# A helical minibinder against ureidoglycolate hydrolase

A tryptophan on a β-strand lay at the centre of the binding site on this target, ureidoglycolate hydrolase from a Rhodospirillaceae bacterium. Lysines, acidic residues and small loop residues surrounded it. The binder was a 76-residue protein that faced the site with two helices. All structures and binding outcomes described here were computed, and none was measured.

Target sequence: MAHPLYNSVMETITARAINADFFAPYGQLLDVPEKPGRYDFQAELFNGRADAKPNLLLVRANAQSLPLDMKLMECHPKSSQAFFPLDVQRYLVLVCPKTADGEPDTARLDAFIVGGAQGINYNPGTWHHPLTVLEGVGRFAALVWENHSAADTVWYKLAAEQRVRIEA

Starting binder sequence: SKMSASEVFEEILKIYKDFQKKFKILEDLMEEIKNDDDDDDDSGNSIGEYQGLQLLLQQVKRRKRKAVAKVLAQLN

Here is the predicted structure of the unmutated complex.
Amino acid sequence: MAHPLYNSVMETITARAINADFFAPYGQLLDVPEKPGRYDFQAELFNGRADAKPNLLLVRANAQSLPLDMKLMECHPKSSQAFFPLDVQRYLVLVCPKTADGEPDTARLDAFIVGGAQGINYNPGTWHHPLTVLEGVGRFAALVWENHSAADTVWYKLAAEQRVRIEA
Amino acid sequence: SKMSASEVFEEILKIYKDFQKKFKILEDLMEEIKNDDDDDDDSGNSIGEYQGLQLLLQQVKRRKRKAVAKVLAQLN
């Protein structure tokens, strides 16, 4: 029986609302519970290089429309990376597991829509797409350890058969 | 720790090589979008996608400058 050439057609997935259980393989939600108090995330922050310093950086990004074709992923092998929305309505988080060879396994991509009251922290080495704002102009603070070498961020250009289209 | 001039030079060459790989990825992706402008399009996304890649390119240029500056600061 002839097998259709489905691998030549880009996979399409629908983004879904983030929650901590679905995100747990990739990192943590940075959210303040309703009970007043202090909530520490120190145990989840990671620096894997003695000569790296914490970089508290600010991001301003214009919105991009969905559908979005994901063609590039990145990871930070030696650092966690936290994002704290300052002024953003919704943003898109695209994450996936690793293959046995450590490359992005985009057949298992998770696509999340995140509200402006919730931040995220990526575990070290988590494959992700750069954050994508969905409306207006988004503003974030971010925390990542860097030594300003090329190894701060590893990029992976997706081959055509690895690419995924993200819809709302 | 301090470095000799020859050590600094070799480290800067390694930085250029490592960052060149990132430039090539971005240039290839930007060329793909440019070549696809008259095909099966979701037209609004192509303009935004290209602009997003341009911003990443500027980020890579800034990071390379910081990497070079850090190595130059080690010169004896």

In the starting model, binder residues K22, L26, L56 and V60 gathered around the tryptophan, target W155. On one flank, binder D28, E32 and E49 paired with target K157, R163 and K71. On the other, binder R63 and K70 paired with target E146 and D51. At each step, a script applied one or two substitutions to the working design, meaning the best design so far, and the variant was compared with it.

## The central tryptophan

Step 1 introduced L26F into helix 1, and predicted affinity rose sharply. The leucine had touched only target W155, whereas the phenylalanine reached both W155 and L72. A broad aromatic ring probably covered this nonpolar patch more completely. The gain came despite the loss of the salt bridge between binder D28 and target K157. F26 was carried into the working design.

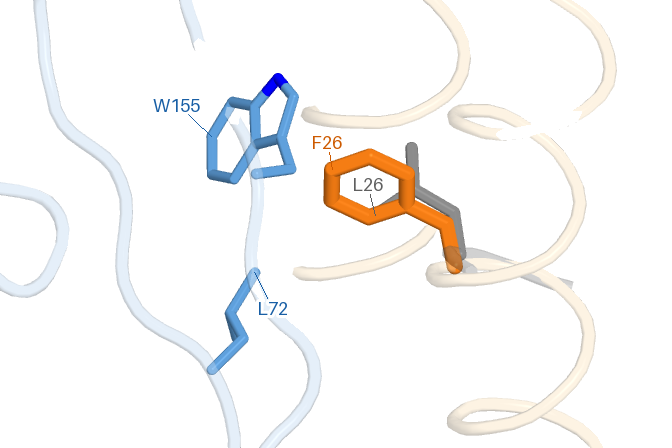
L26F beside target L72 and W155, with the old side chain in gray, the new one in orange and target residues in blue. The close-ups each come from a single predicted structure, whose polar contacts are dashed; only those that persist from model to model count as bonds in the text.

## The polar flanks

Step 2 combined A67S and K70V in helix 2, and the variant ranked far lower. Binder A67 had only grazed target H148, but K70 had formed a salt bridge with target D51 and a hydrogen bond to the backbone of N147. A valine side chain can do neither, which made K70V the likelier cause, although the two substitutions were not separated. The variant could not be placed reliably on the target, and it was discarded.

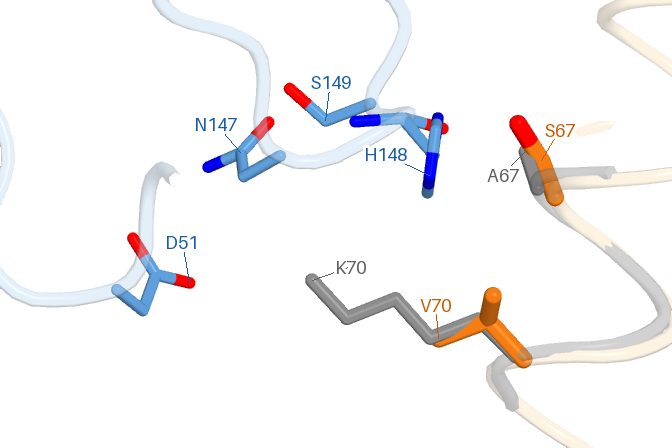
K70V and A67S, laid onto the earlier design's pose, with target D51, N147, H148 and S149.

In step 3, D28Q and N45V together were predicted to destabilize the complex severely. Binder D28 had been making little contact with target K157, while N45, at the start of helix 2, had hydrogen-bonded to the backbone of target P67. Valine removed that polar group, and glutamine removed a negative charge near a lysine. Either might have mattered, and no dependable binding mode remained to tell them apart. Neither was kept.

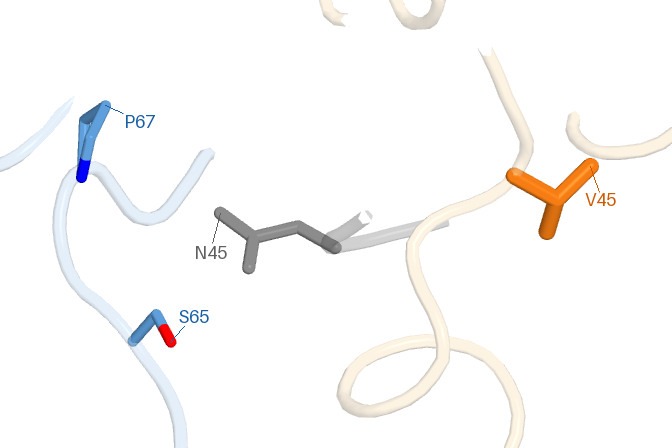
N45V, laid onto the earlier design's pose, near target S65 and P67.

The pair I25Y and K70Q, tested in step 4, was expected to give a much weaker binder. Binder I25 had rested against target W155 and K157, where a rigid tyrosine ring may not have fitted. Glutamine at position 70 could still donate hydrogen bonds but lacked the charge to pair with target D51. The model found no convincing arrangement of the complex, and the working design was unchanged.

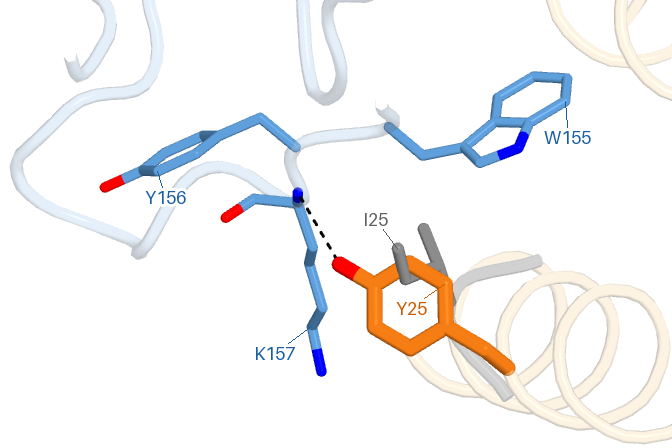
I25Y next to target W155, Y156 and K157.

## The central strand and nearby loops

Step 5 brought in K22Y and G48V, which were predicted to stabilize the complex. Binder K22 had hydrogen-bonded to the backbone of target A150 and T153 while lying against A150 and W155. Tyrosine gave up those bonds, kept the packing and extended it to target V154. Binder G48 had made no lasting contact, whereas valine reached target Q64. Elsewhere, binder F19 gained contact with target S149, and binder R63 with H148 and D152.

Added buried surface plausibly outweighed the lost hydrogen bonds, and replacing a glycine may also have steadied helix 2. The credit could not be divided between the substitutions, and both joined F26 in the working design.

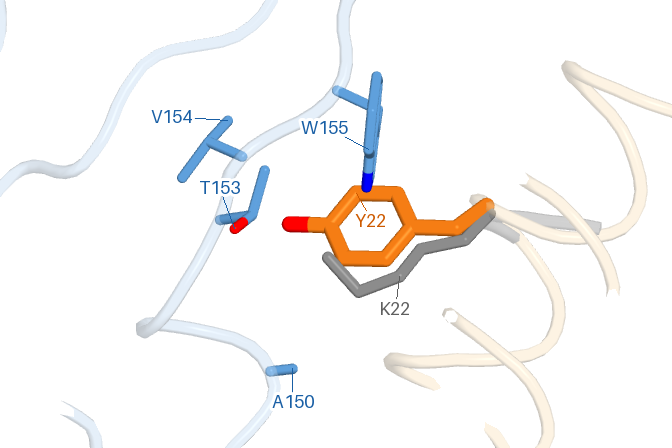
K22Y among target A150, T153, V154 and W155.

With N45D in step 6, predicted affinity was essentially unchanged. In the working design, binder N45 now lay against target S65 and hydrogen-bonded to its backbone. Aspartate, similar in shape but unable to donate a side-chain hydrogen bond, only brushed S65. That bond therefore seemed to contribute little, and N45 was retained.

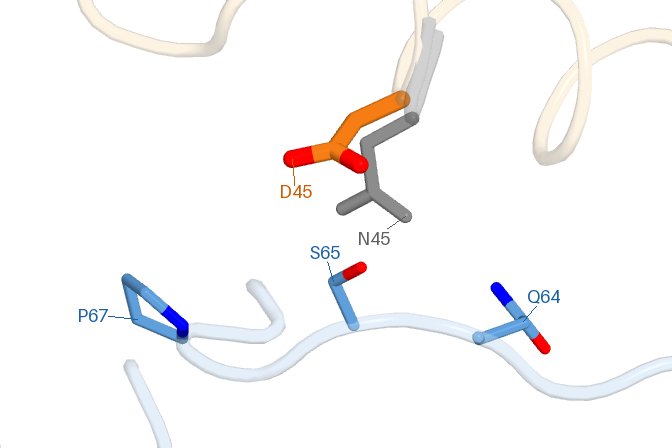
N45D near target Q64, S65 and P67.

## The hydrophobic patch and its border

Step 7 made the single substitution L53R, and predicted affinity fell steeply. Binder L53 had scarcely touched target L72, so lost contacts did not explain a variant that no longer settled into a reliable position. Arginine may have placed a charge against a nonpolar patch and near target K71, or disturbed the packing between the binder's own helices. The leucine stayed.

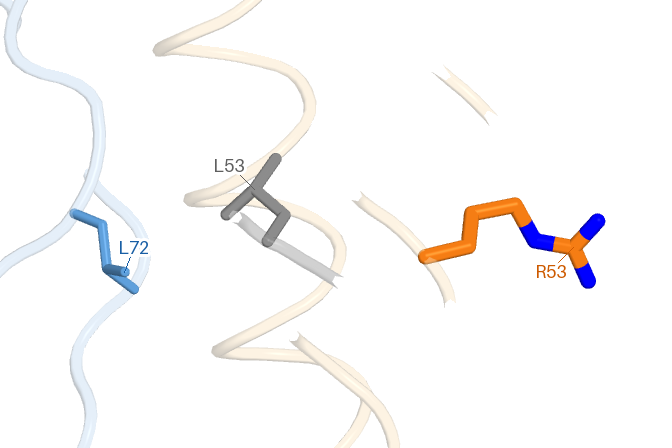
L53R, laid onto the earlier design's pose, beside target L72.

Step 8 paired I25L with N45D, and the variant ranked about level with the working design. Leucine kept the contacts of I25 with target W155 and K157 and added Y156, while binder Y22 lost its contact with target A150. D45 again gave up the hydrogen bond to target S65. Since N45D alone had been neutral, leucine appeared to be an equivalent occupant of position 25. Neither substitution was adopted.

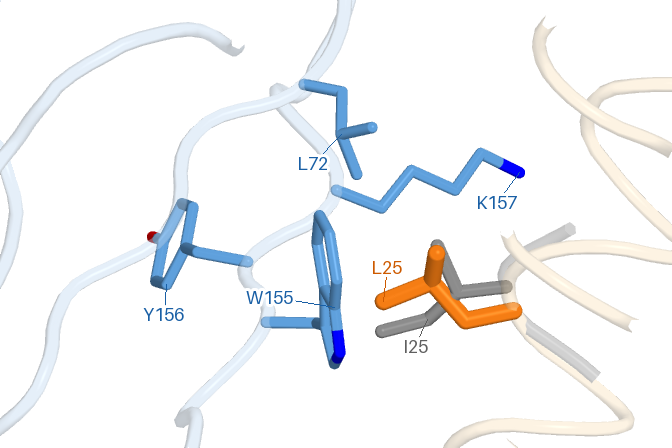
I25L with target L72, W155, Y156 and K157.

F26Y and L56V, combined in step 9, were predicted to destabilize the complex strongly. Both original binder residues had packed against target W155, and the variant had no well-defined placement. Tyrosine may have pushed a hydroxyl group into a nonpolar space, while β-branched valine is shorter than leucine and less suited to a helix. The pair was rejected without showing which effect dominated.

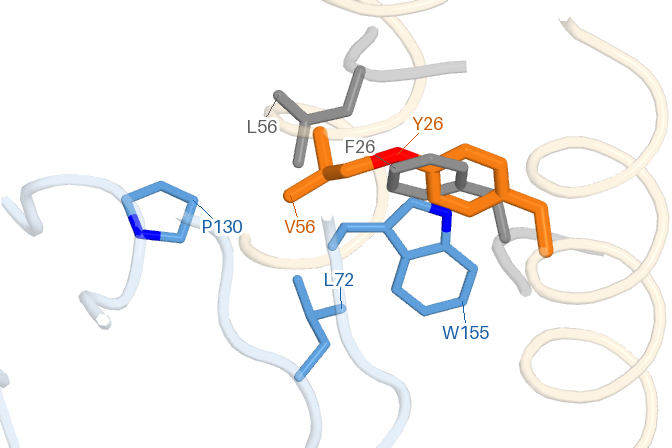
L56V and F26Y with target L72, P130 and W155.

In step 10, L29E was made together with V48G, and the result ranked far lower. Binder L29 had packed against target L72 and the lysines K71 and K157, whose long side chains offer nonpolar surface. Glutamate exchanged all this for a salt bridge with target R163. Restoring glycine at position 48 removed the contact with target Q64. Binder Y22, N45 and R63 also lost interactions with target A150, S65 and H148, respectively. Although either substitution could have contributed, the new ion pair evidently did not make up for what was lost, and L29 and V48 remained.

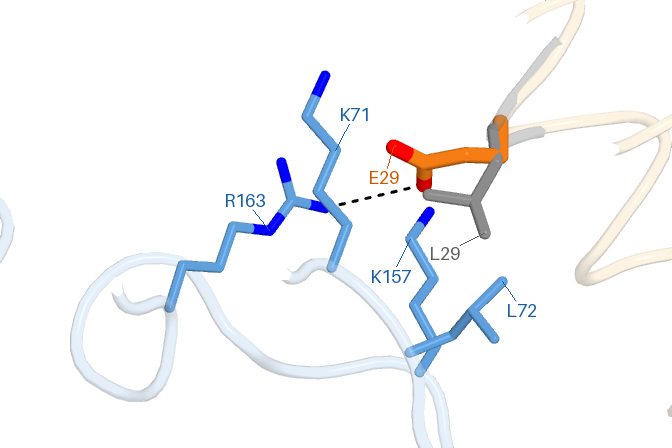
L29E among target K71, L72, K157 and R163.

## The rim and the edges of the patch

D36E, in step 11, left predicted affinity about where it had been. Binder D36, in the acidic loop between the helices, had no steady partner on the target, and the longer glutamate formed a salt bridge with target K71. An exposed ion pair from a flexible loop competes with water, which may explain the lack of benefit. The substitution was not carried forward.

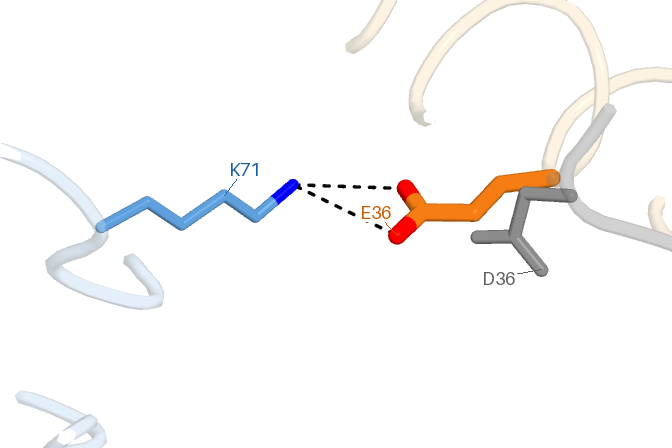
D36E and target K71.

Step 12 introduced Y22W and A67I, giving what was expected to be a far weaker binder. Binder Y22 had fitted against target A150, V154 and W155, and A67 had sat just within reach of target H148. Both replacements were bulkier, so crowding at either site could explain why no credible complex emerged. The working design kept Y22 and A67.

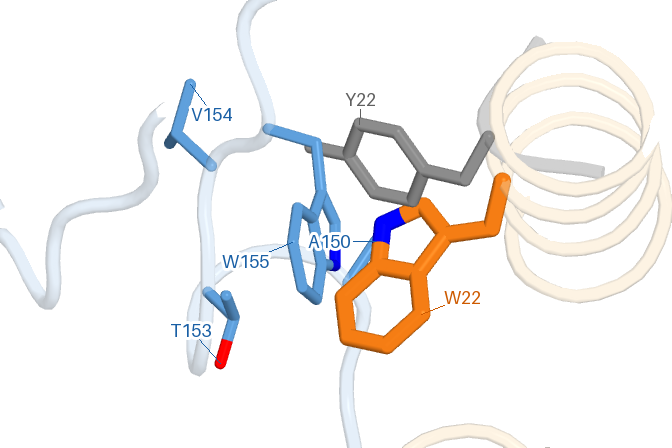
Y22W with target A150, T153, V154 and W155.

After D18Q in step 13, the ranking hardly moved. Glutamine lay against target A150 as aspartate had, and binder N45 picked up a contact with target Q64. The negative charge at position 18 thus appeared unnecessary, as would be expected opposite an alanine. With no clear gain, D18 was left in place.

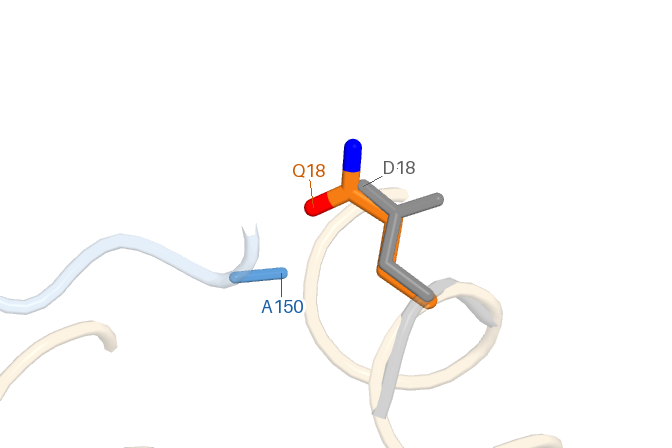
D18Q beside target A150.

Step 14 combined D28E and L56A, with no appreciable change in predicted affinity. Binder D28 had regained its salt bridge with target K157 in the working design, and glutamate preserved it. Alanine at position 56 largely withdrew from target W155, while binder N45 and V48 gained contacts with target Q64 and N62. Unless these changes offset a loss, a large side chain was not essential at position 56. This suggested that step 9 had suffered from the tyrosine or from valine's branching, more than from reduced size. The pair was not kept.

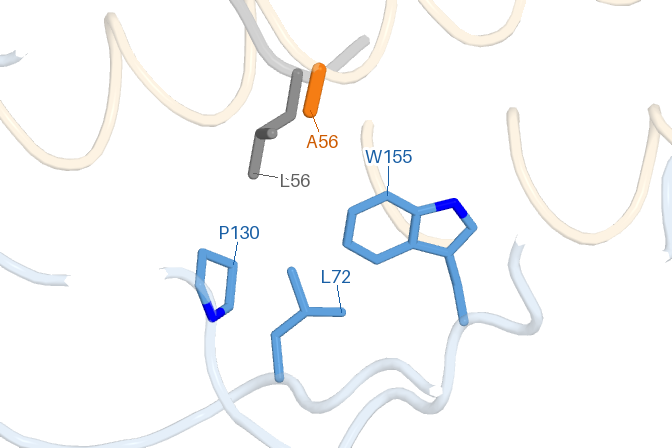
L56A near target L72, P130 and W155.

The I25M variant of step 15 ranked much the same as the working design. Like leucine before it, methionine touched target Y156 as well as W155 and K157, and binder Y22 lost contact with target A150. Binder L53 also moved closer to target L72. Position 25 seemed to accept several aliphatic shapes about equally, and isoleucine was retained.

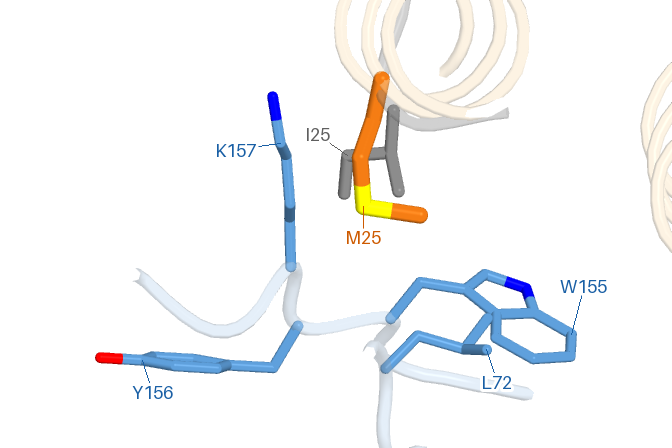
I25M with target L72, W155, Y156 and K157.

In step 16, I33M had no evident effect on the predicted stability of the complex. Both side chains, at the end of helix 1, only skimmed target K71, so the exchange probably altered little buried surface. I33 stayed.

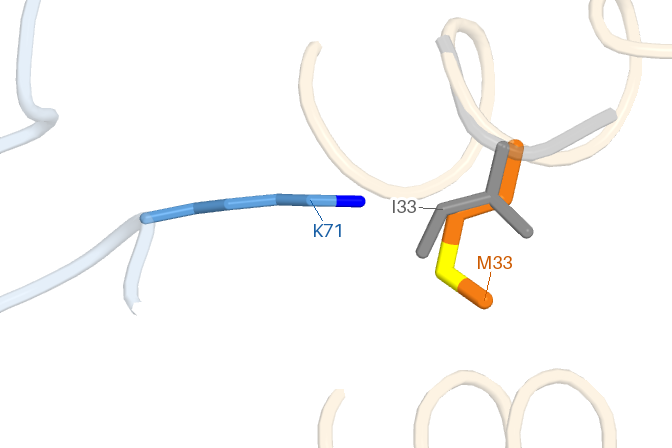
I33M near target K71.

## The resulting interface

The best design was the one reached in step 5, carrying K22Y, L26F and G48V. It ranked far higher than the starting design, and its interface was modelled with confidence.

Final binder sequence: SKMSASEVFEEILKIYKDFQKYFKIFEDLMEEIKNDDDDDDDSGNSIVEYQGLQLLLQQVKRRKRKAVAKVLAQLN

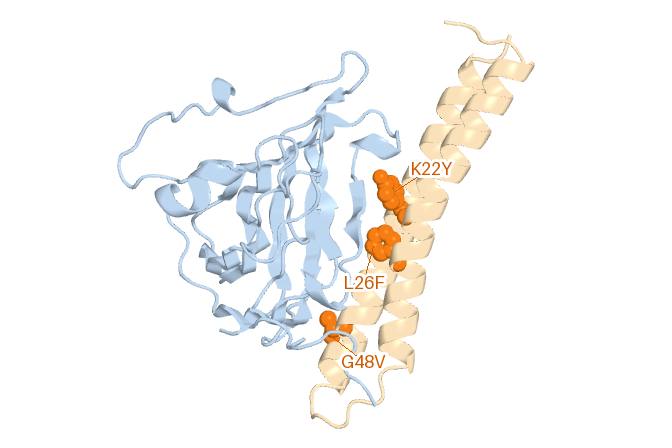
The whole final complex, with the target in pale blue, the binder in pale orange and the side chains that differ from the start as orange spheres.

The predictions favored a nonpolar cover over target W155 and its neighbors. The clearest preference was for phenylalanine over leucine at binder position 26. Tyrosine at 22 and valine at 48 were favored as a pair. Isoleucine, leucine or methionine suited position 25, and L29 and V60 completed the cover along with L56, which appeared able to shrink to alanine.

Around this centre, the favored design matched the target's charges. Acidic binder residues at 28, 32 and 49 faced target K157, R163 and K71, while binder R63 faced E146 and D152, and K70 faced D51. Conservative changes at binder positions 18, 33, 36 and 45 made little difference, even when they added a salt bridge.

The predictions argued most directly against arginine at binder position 53. Other warnings came only from paired substitutions and were less certain. These included glutamate at 29, loss of the charge at 70, and anything larger than alanine at 67. Tryptophan at 22, tyrosine at 25 or 26, glutamine at 28, and valine at 45 or 56 likewise appeared only in variants that ranked far lower.